# Fitting a helical minibinder to a HYR domain-containing protein

How do you cover a surface that mixes aromatic rings and greasy side chains with acids and amides? Burying the oily parts pays, but a polar group stripped of water needs a new partner. That is the problem posed by this site on a HYR domain-containing protein from unclassified Nitrosopumilales.

The target sequence: MFPIGTTAVNCSVTDSYGNITEKSFLVTVEQEEFTVPTWVKNIAGYWCGEEIEDSAFIQAIQYLITTNVIVIPPTNSTSTEIQPIPSWIKNTACWWSSGTITDGDFIKGIEYLVKQGIIQV

The starting minibinder, 89 residues long: SKEEKEFLRLLRLNGKVIRELHDILKYDLTEENLRRVKRKFKITKKLVKKFEVSDPEVKRFLEWVVRKTQEHIEFVERKIEEVKAAANQ

Modelled complex:
Amino acid sequence: MFPIGTTAVNCSVTDSYGNITEKSFLVTVEQEEFTVPTWVKNIAGYWCGEEIEDSAFIQAIQYLITTNVIVIPPTNSTSTEIQPIPSWIKNTACWWSSGTITDGDFIKGIEYLVKQGIIQV
Amino acid sequence: SKEEKEFLRLLRLNGKVIRELHDILKYDLTEENLRRVKRKFKITKKLVKKFEVSDPEVKRFLEWVVRKTQEHIEFVERKIEEVKAAANQ
């Protein structure tokens, strides 16, 4: 696996006469980035401040996943039961809305909730 | 801002509708209770329709929320009809 960014790769070939041909090419590895709209971060902030119901936060996340605004790796949900939202995710939403953690950090928390069946898509 | 305040208001109103639908299913599944929730939802639907927001994705999200809430109401209606049919047997 090449590092993120551009890496020069050099290849050389020697022919039967001893001539060396070298060729360089560039390999660019781009990191996949999530761009989460500001209005979604505002919803997380409202939820952090207990200004909206859990259902409103959950619906926002369901919308983003359903419309492919954020992409969650495929997971197998093992539950169809209604489960309480763990308190740690609200803290995570607070940190995310304030810019303390990255979009990627927040998305990993969402992936866990989908896997546990707390957010059903 | 005025848009942000209205957005928050709509999130609050619809969230309460969803909570009340859940409570009806769980505790007191009656036509009267559903009718009260439908009146609250009718108000929320009108406010979403009138909401002028600069970001069209926010509008699409709210319209999606309204559609999902309507589906929940129809589900509760079917459950009430099932209970009524069973009571007549």

Nothing here comes from a binding experiment; every structure and outcome is predicted. Each mutant is compared with its parent, the best design so far.

## 1. L8V+L25R+T69N

Q: In the binder, L8 lies against target Y46 and E51, L25 has no steady partner, and T69 grazes target Q59. What's the verdict on L8V+L25R+T69N?

A: Favourable: predicted binding improves, and this becomes the parent. V8 keeps only target Y46, which binder E4 and F7 now also reach. Some contacts go, including binder R12's salt bridge to target E51. A smaller residue 8 may let helix 1 settle against Y46, but no single mutation can take the credit.

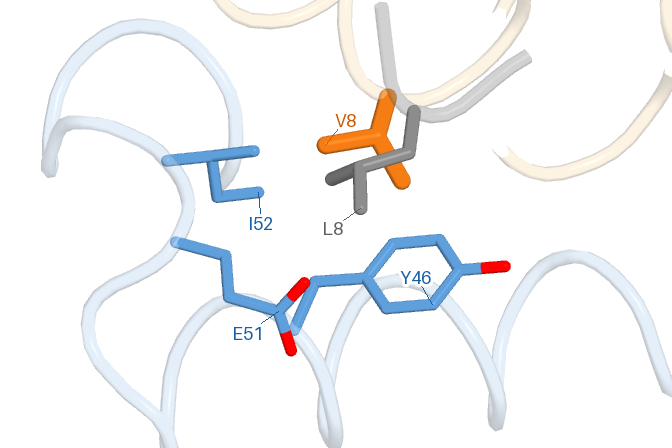
L8V beside target Y46, E51 and I52, with the old side chain gray, the new one orange and target residues blue. Each close-up shows one of several predicted models, with close polar atoms joined by dashes; a bond that most other predictions lack is treated as absent in the text.

## 2. L11F

Q: L11, on helix 1, nestles among target I43, Y46 and I52. Is the binder worse than its parent after L11F?

A: Yes, it is predicted to bind worse. F11 keeps target I52 and reaches A56 but leaves I43 and Y46, and new hydrogen bonds elsewhere do not compensate. The rigid ring probably fits this hollow less well than leucine.

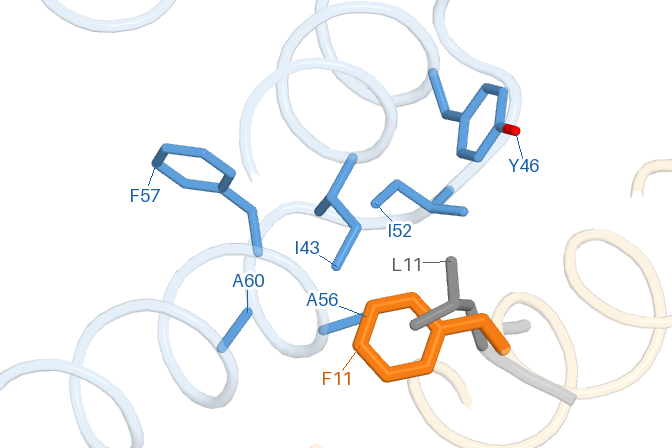
L11F among target I43, Y46, I52 and A56.

## 3. R19M

Q: R19, on helix 1, forms a salt bridge with target E53. Is binding better after R19M, or not?

A: Not. It's predicted to be worse. Methionine still touches E53 but is uncharged, so the likely cost is lost electrostatic attraction.

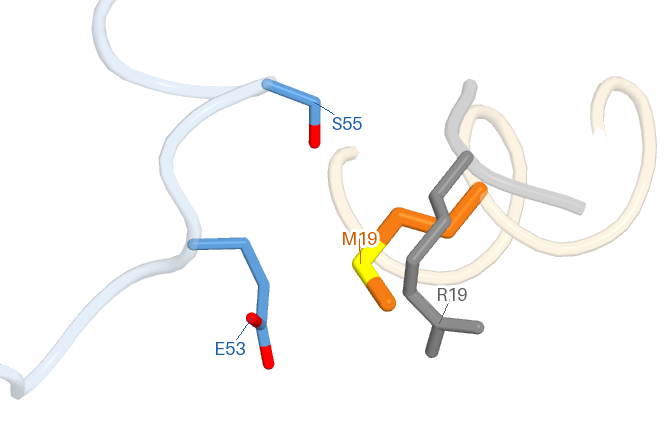
R19M beside target E53 and S55.

## 4. G15Y

Q: The backbone of G15, on helix 1, hydrogen-bonds to target S55. What's the verdict on G15Y?

A: Very unfavourable, with far weaker predicted binding. The mutant cannot be placed reliably on the target. Glycine probably permits a close approach that leaves no room for a ring.

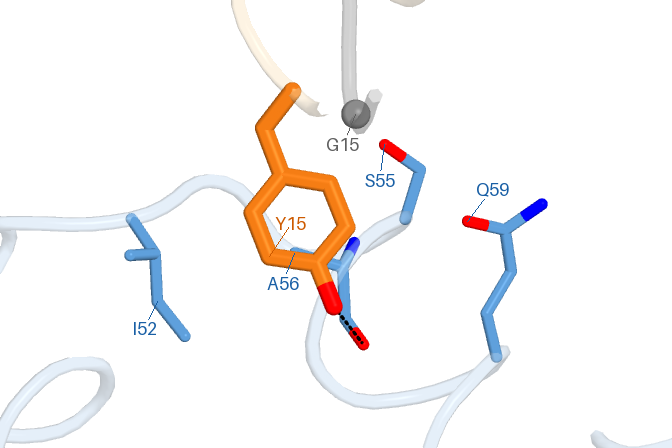
G15Y with target I52, S55, A56 and Q59.

## 5. V65A

Q: V65, on helix 3, rests against target Q59. Does V65A make a worse binder than the parent?

A: No, it is predicted to bind better, and it becomes the parent. Alanine only brushes Q59, while binder N14 and N69 gain hydrogen bonds to it. Trimming the side chain may give the glutamine room to meet polar partners.

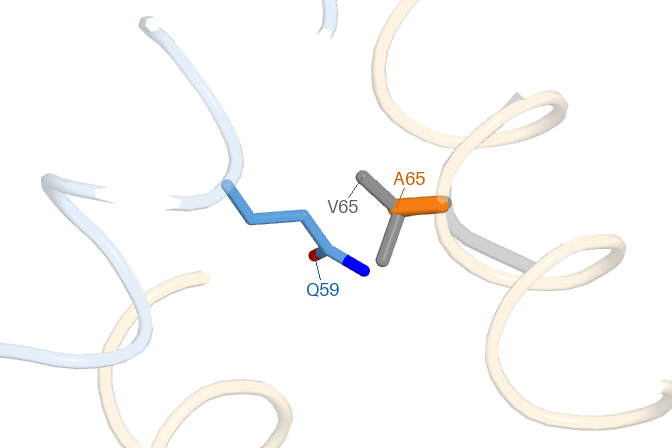
V65A beside target Q59.

## 6. V58M

Q: V58, on helix 3, sits against target W39. Is binding better after V58M, or not?

A: Not. Computed binding is worse. M58 still meets W39, and the binder even gains contacts elsewhere, so the contacts do not explain the loss.

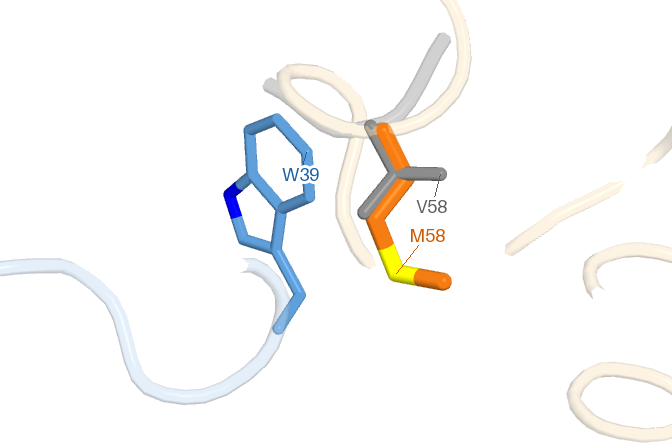
V58M beside target W39.

## 7. R19K

Q: Binder R19 pairs its charge with target E53. What's the verdict on R19K?

A: Neutral. Predicted binding is essentially unchanged, and the parent stays. Lysine only skims target E53 and S55, without the salt bridge. Since methionine fares worse, a nearby positive charge seems to matter more than a direct pairing.

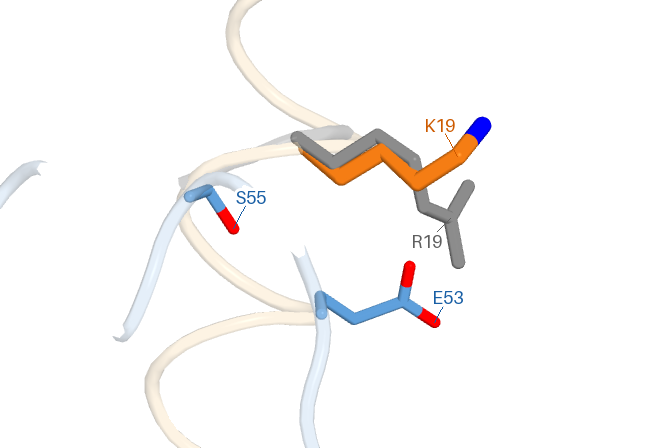
R19K beside target E53 and S55.

## 8. E57Y

Q: E57, on helix 3, lies against target W39 and Y63 and hydrogen-bonds to the latter. Is the binder worse than its parent after E57Y?

A: Yes, modelled binding is weaker. Tyrosine loses the hydrogen bond and hardly reaches either ring. An aromatic neighbourhood, it seems, need not welcome another aromatic.

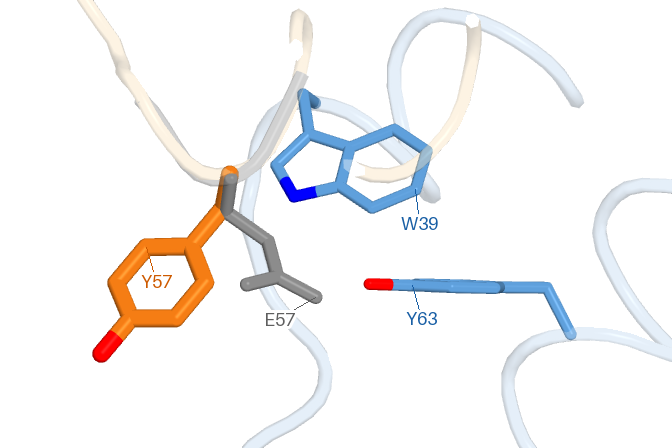
E57Y beside target W39 and Y63.

## 9. H72Y

Q: H72, on helix 3, makes no lasting target contact. Is binding better after H72Y, or not?

A: Better, yes, by prediction, and this is the new parent. Y72 lightly touches target I82, while binder R25 now lies against I82 and hydrogen-bonds to the backbone of target T80. The larger ring may help position R25 on this loop.

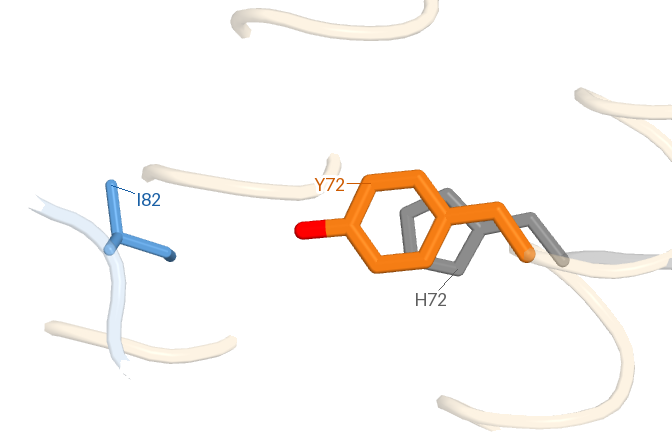
H72Y beside target I82.

## 10. R67K

Q: R67, on helix 3, has no steady partner on the target. What's the verdict on R67K?

A: Neutral. Computed binding is about the same, so R67 stays. Lysine keeps the charge and is equally unengaged, which probably explains the indifference.

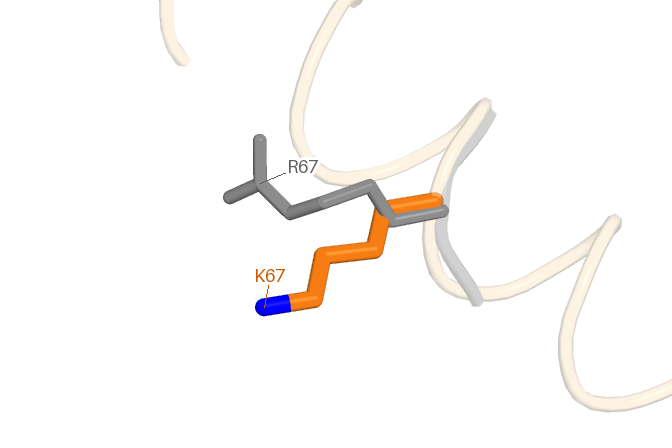
R67K, with no target residue near enough to draw.

## 11. A65I

Q: In the current parent, A65 sits against target Q59. Does A65I make a worse binder?

A: Yes, it is predicted to bind far worse. I65 still contacts Q59, but binder F61 loses that residue and picks up target I43. As with valine, a branched side chain seems to crowd this spot.

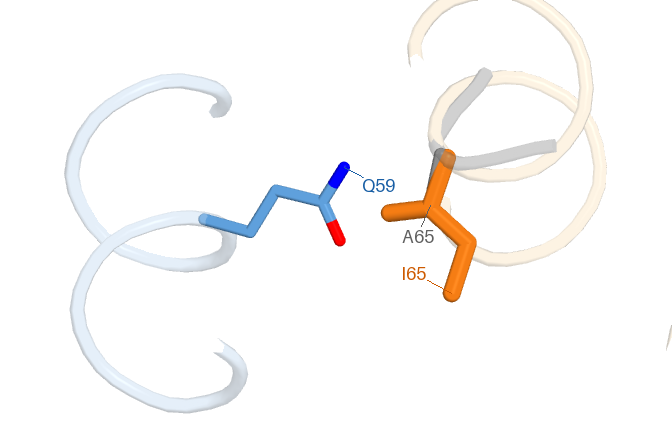
A65I beside target Q59.

## 12. D55E

Q: D55, in a binder loop, just grazes target W39. Is binding better after D55E, or not?

A: Not better; about the same in the prediction, so D55 stays. Glutamate makes the same glancing contact, suggesting that extra reach buys little here.

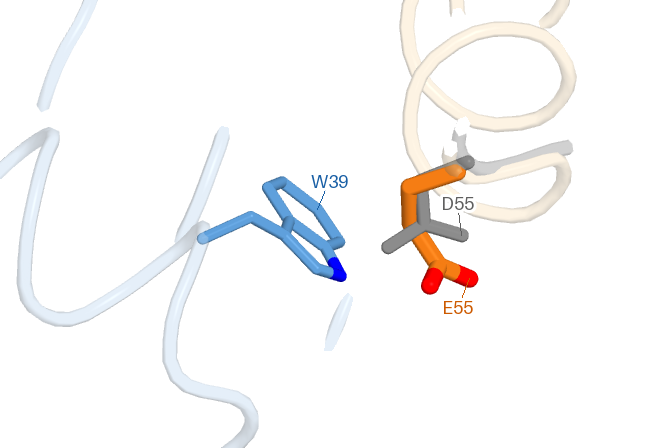
D55E beside target W39.

## 13. R12D

Q: R12, on helix 1, hydrogen-bonds to the backbone of target E51. What's the verdict on R12D?

A: Neutral. Predicted binding holds level, and the parent stays. Aspartate touches target I52 and hydrogen-bonds to the backbone of target E53, but sits near that residue's negative charge. Binder N14 also loses its bond to target Q59. Gains and losses may cancel.

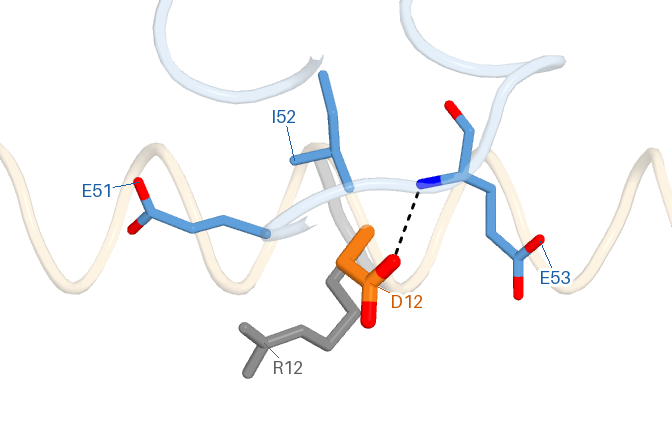
R12D with target E51, I52 and E53.

## 14. F61N+A65R+K68N

Q: On helix 3, F61 contacts target W39, Q59, A60 and Y63, while binder A65 rests on Q59 and K68 brushes it. Is the binder worse than its parent after F61N+A65R+K68N?

A: Yes, predicted binding is far worse, and no trustworthy bound arrangement emerges. Losing the central ring and crowding position 65 are both plausible causes, but this mutant cannot separate them.

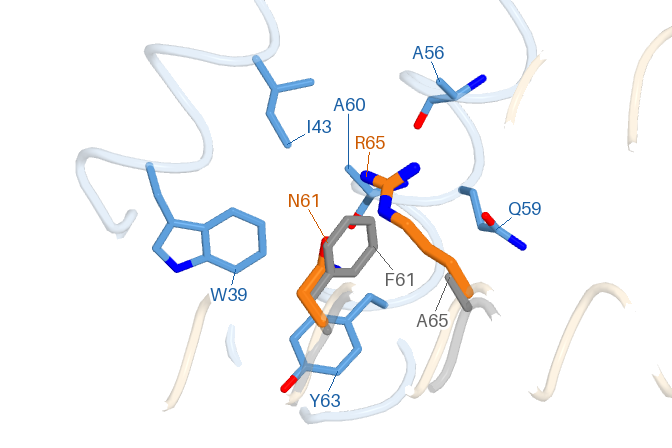
F61N and A65R, with the mutant laid onto the parent's pose, near target W39, Q59, A60 and Y63.

## 15. F7L+R12F+I18Y

Q: On helix 1, F7 meets target I43 and Y46, R12 bonds to target E51's backbone, and I18 covers target S55 and Q59. Is binding better after F7L+R12F+I18Y, or not?

A: Not. It's predicted to be far worse. L7 scarcely reaches target Y46, F12 lies against target E53, and Y18 keeps only target S55. Binder N14 and R25 lose their hydrogen bonds to the target too. Helix 1 may be seated less well, though the blame cannot be divided.

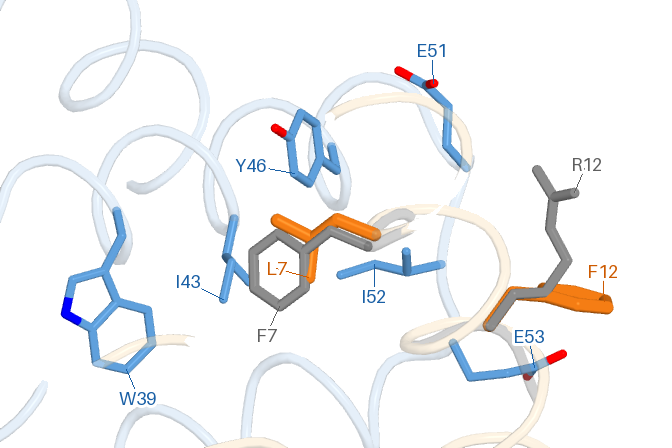
R12F and F7L with target I43, Y46, E51 and E53.

## 16. Y72I

Q: Binder Y72 makes light contact with target I82. What's the verdict on Y72I?

A: Unfavourable, with weaker predicted binding. Isoleucine finds no steady partner, and binder R25 lets go of target T80 and I82. This supports the idea that tyrosine steadies R25 better than histidine or isoleucine can.

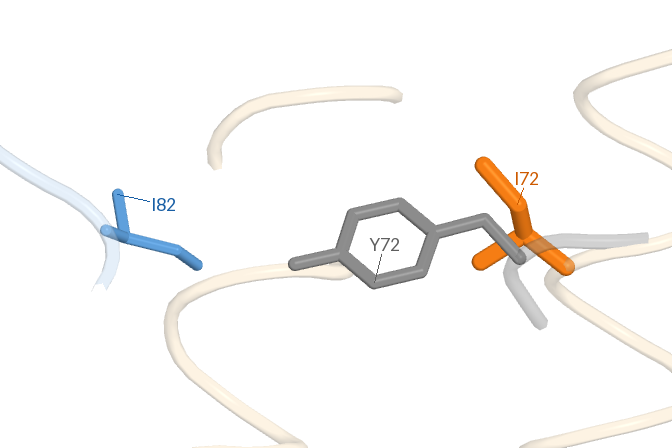
Y72I beside target I82.

## 17. A65S

Q: Binder A65 presents its methyl group to target Q59. Is the binder worse than its parent after A65S?

A: No, it is expected to bind about the same, and alanine stays. Serine hydrogen-bonds to Q59 as binder N14 stops doing so. Small size appears to matter more here than polarity.

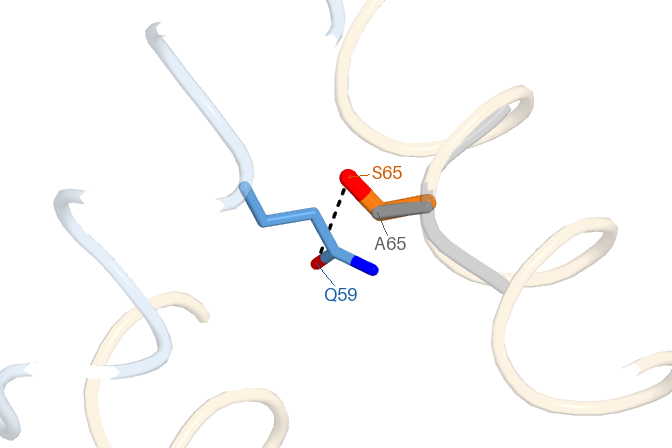
A65S beside target Q59.

## What this target wants

The best design is mutant 9, which carries L8V+L25R+V65A+T69N+H72Y. It is predicted to bind far better than the starting design, with a confidently modelled interface.

Its sequence: SKEEKEFVRLLRLNGKVIRELHDIRKYDLTEENLRRVKRKFKITKKLVKKFEVSDPEVKRFLEWAVRKNQEYIEFVERKIEEVKAAANQ

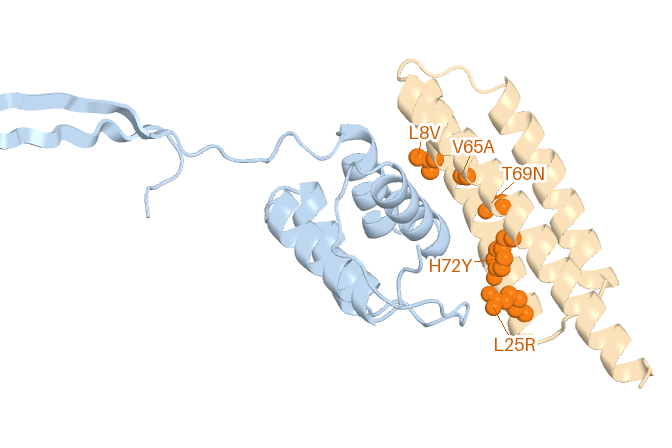
The final complex, with the target pale blue, the binder pale orange and side chains changed from the start as orange spheres.

The predictions favour a closely fitted hydrophobic centre. Binder F7, V8 and L11 cover the target's I43, Y46 and I52 patch, while binder V58, F61 and W64 cover the surface around target W39 and Y63. Where the helices come close, they favour small residues: glycine at binder position 15, and alanine or serine at 65.

Around that centre, they favour polar partners: binder E4 for target Y46, E57 for target Y63, and a positive charge at 19 near target E53. Binder N14 and N69 hydrogen-bond to target Q59, though the N14 bond looks expendable. Tyrosine at 72 appears to help binder R25 hold the target loop at T80 and I82.

Binder positions 12, 55 and 67 tolerate the single mutations tried. The changes to avoid, by these predictions, are added bulk at 11, 15, 58 or 65, an uncharged residue at 19, and tyrosine in place of E57.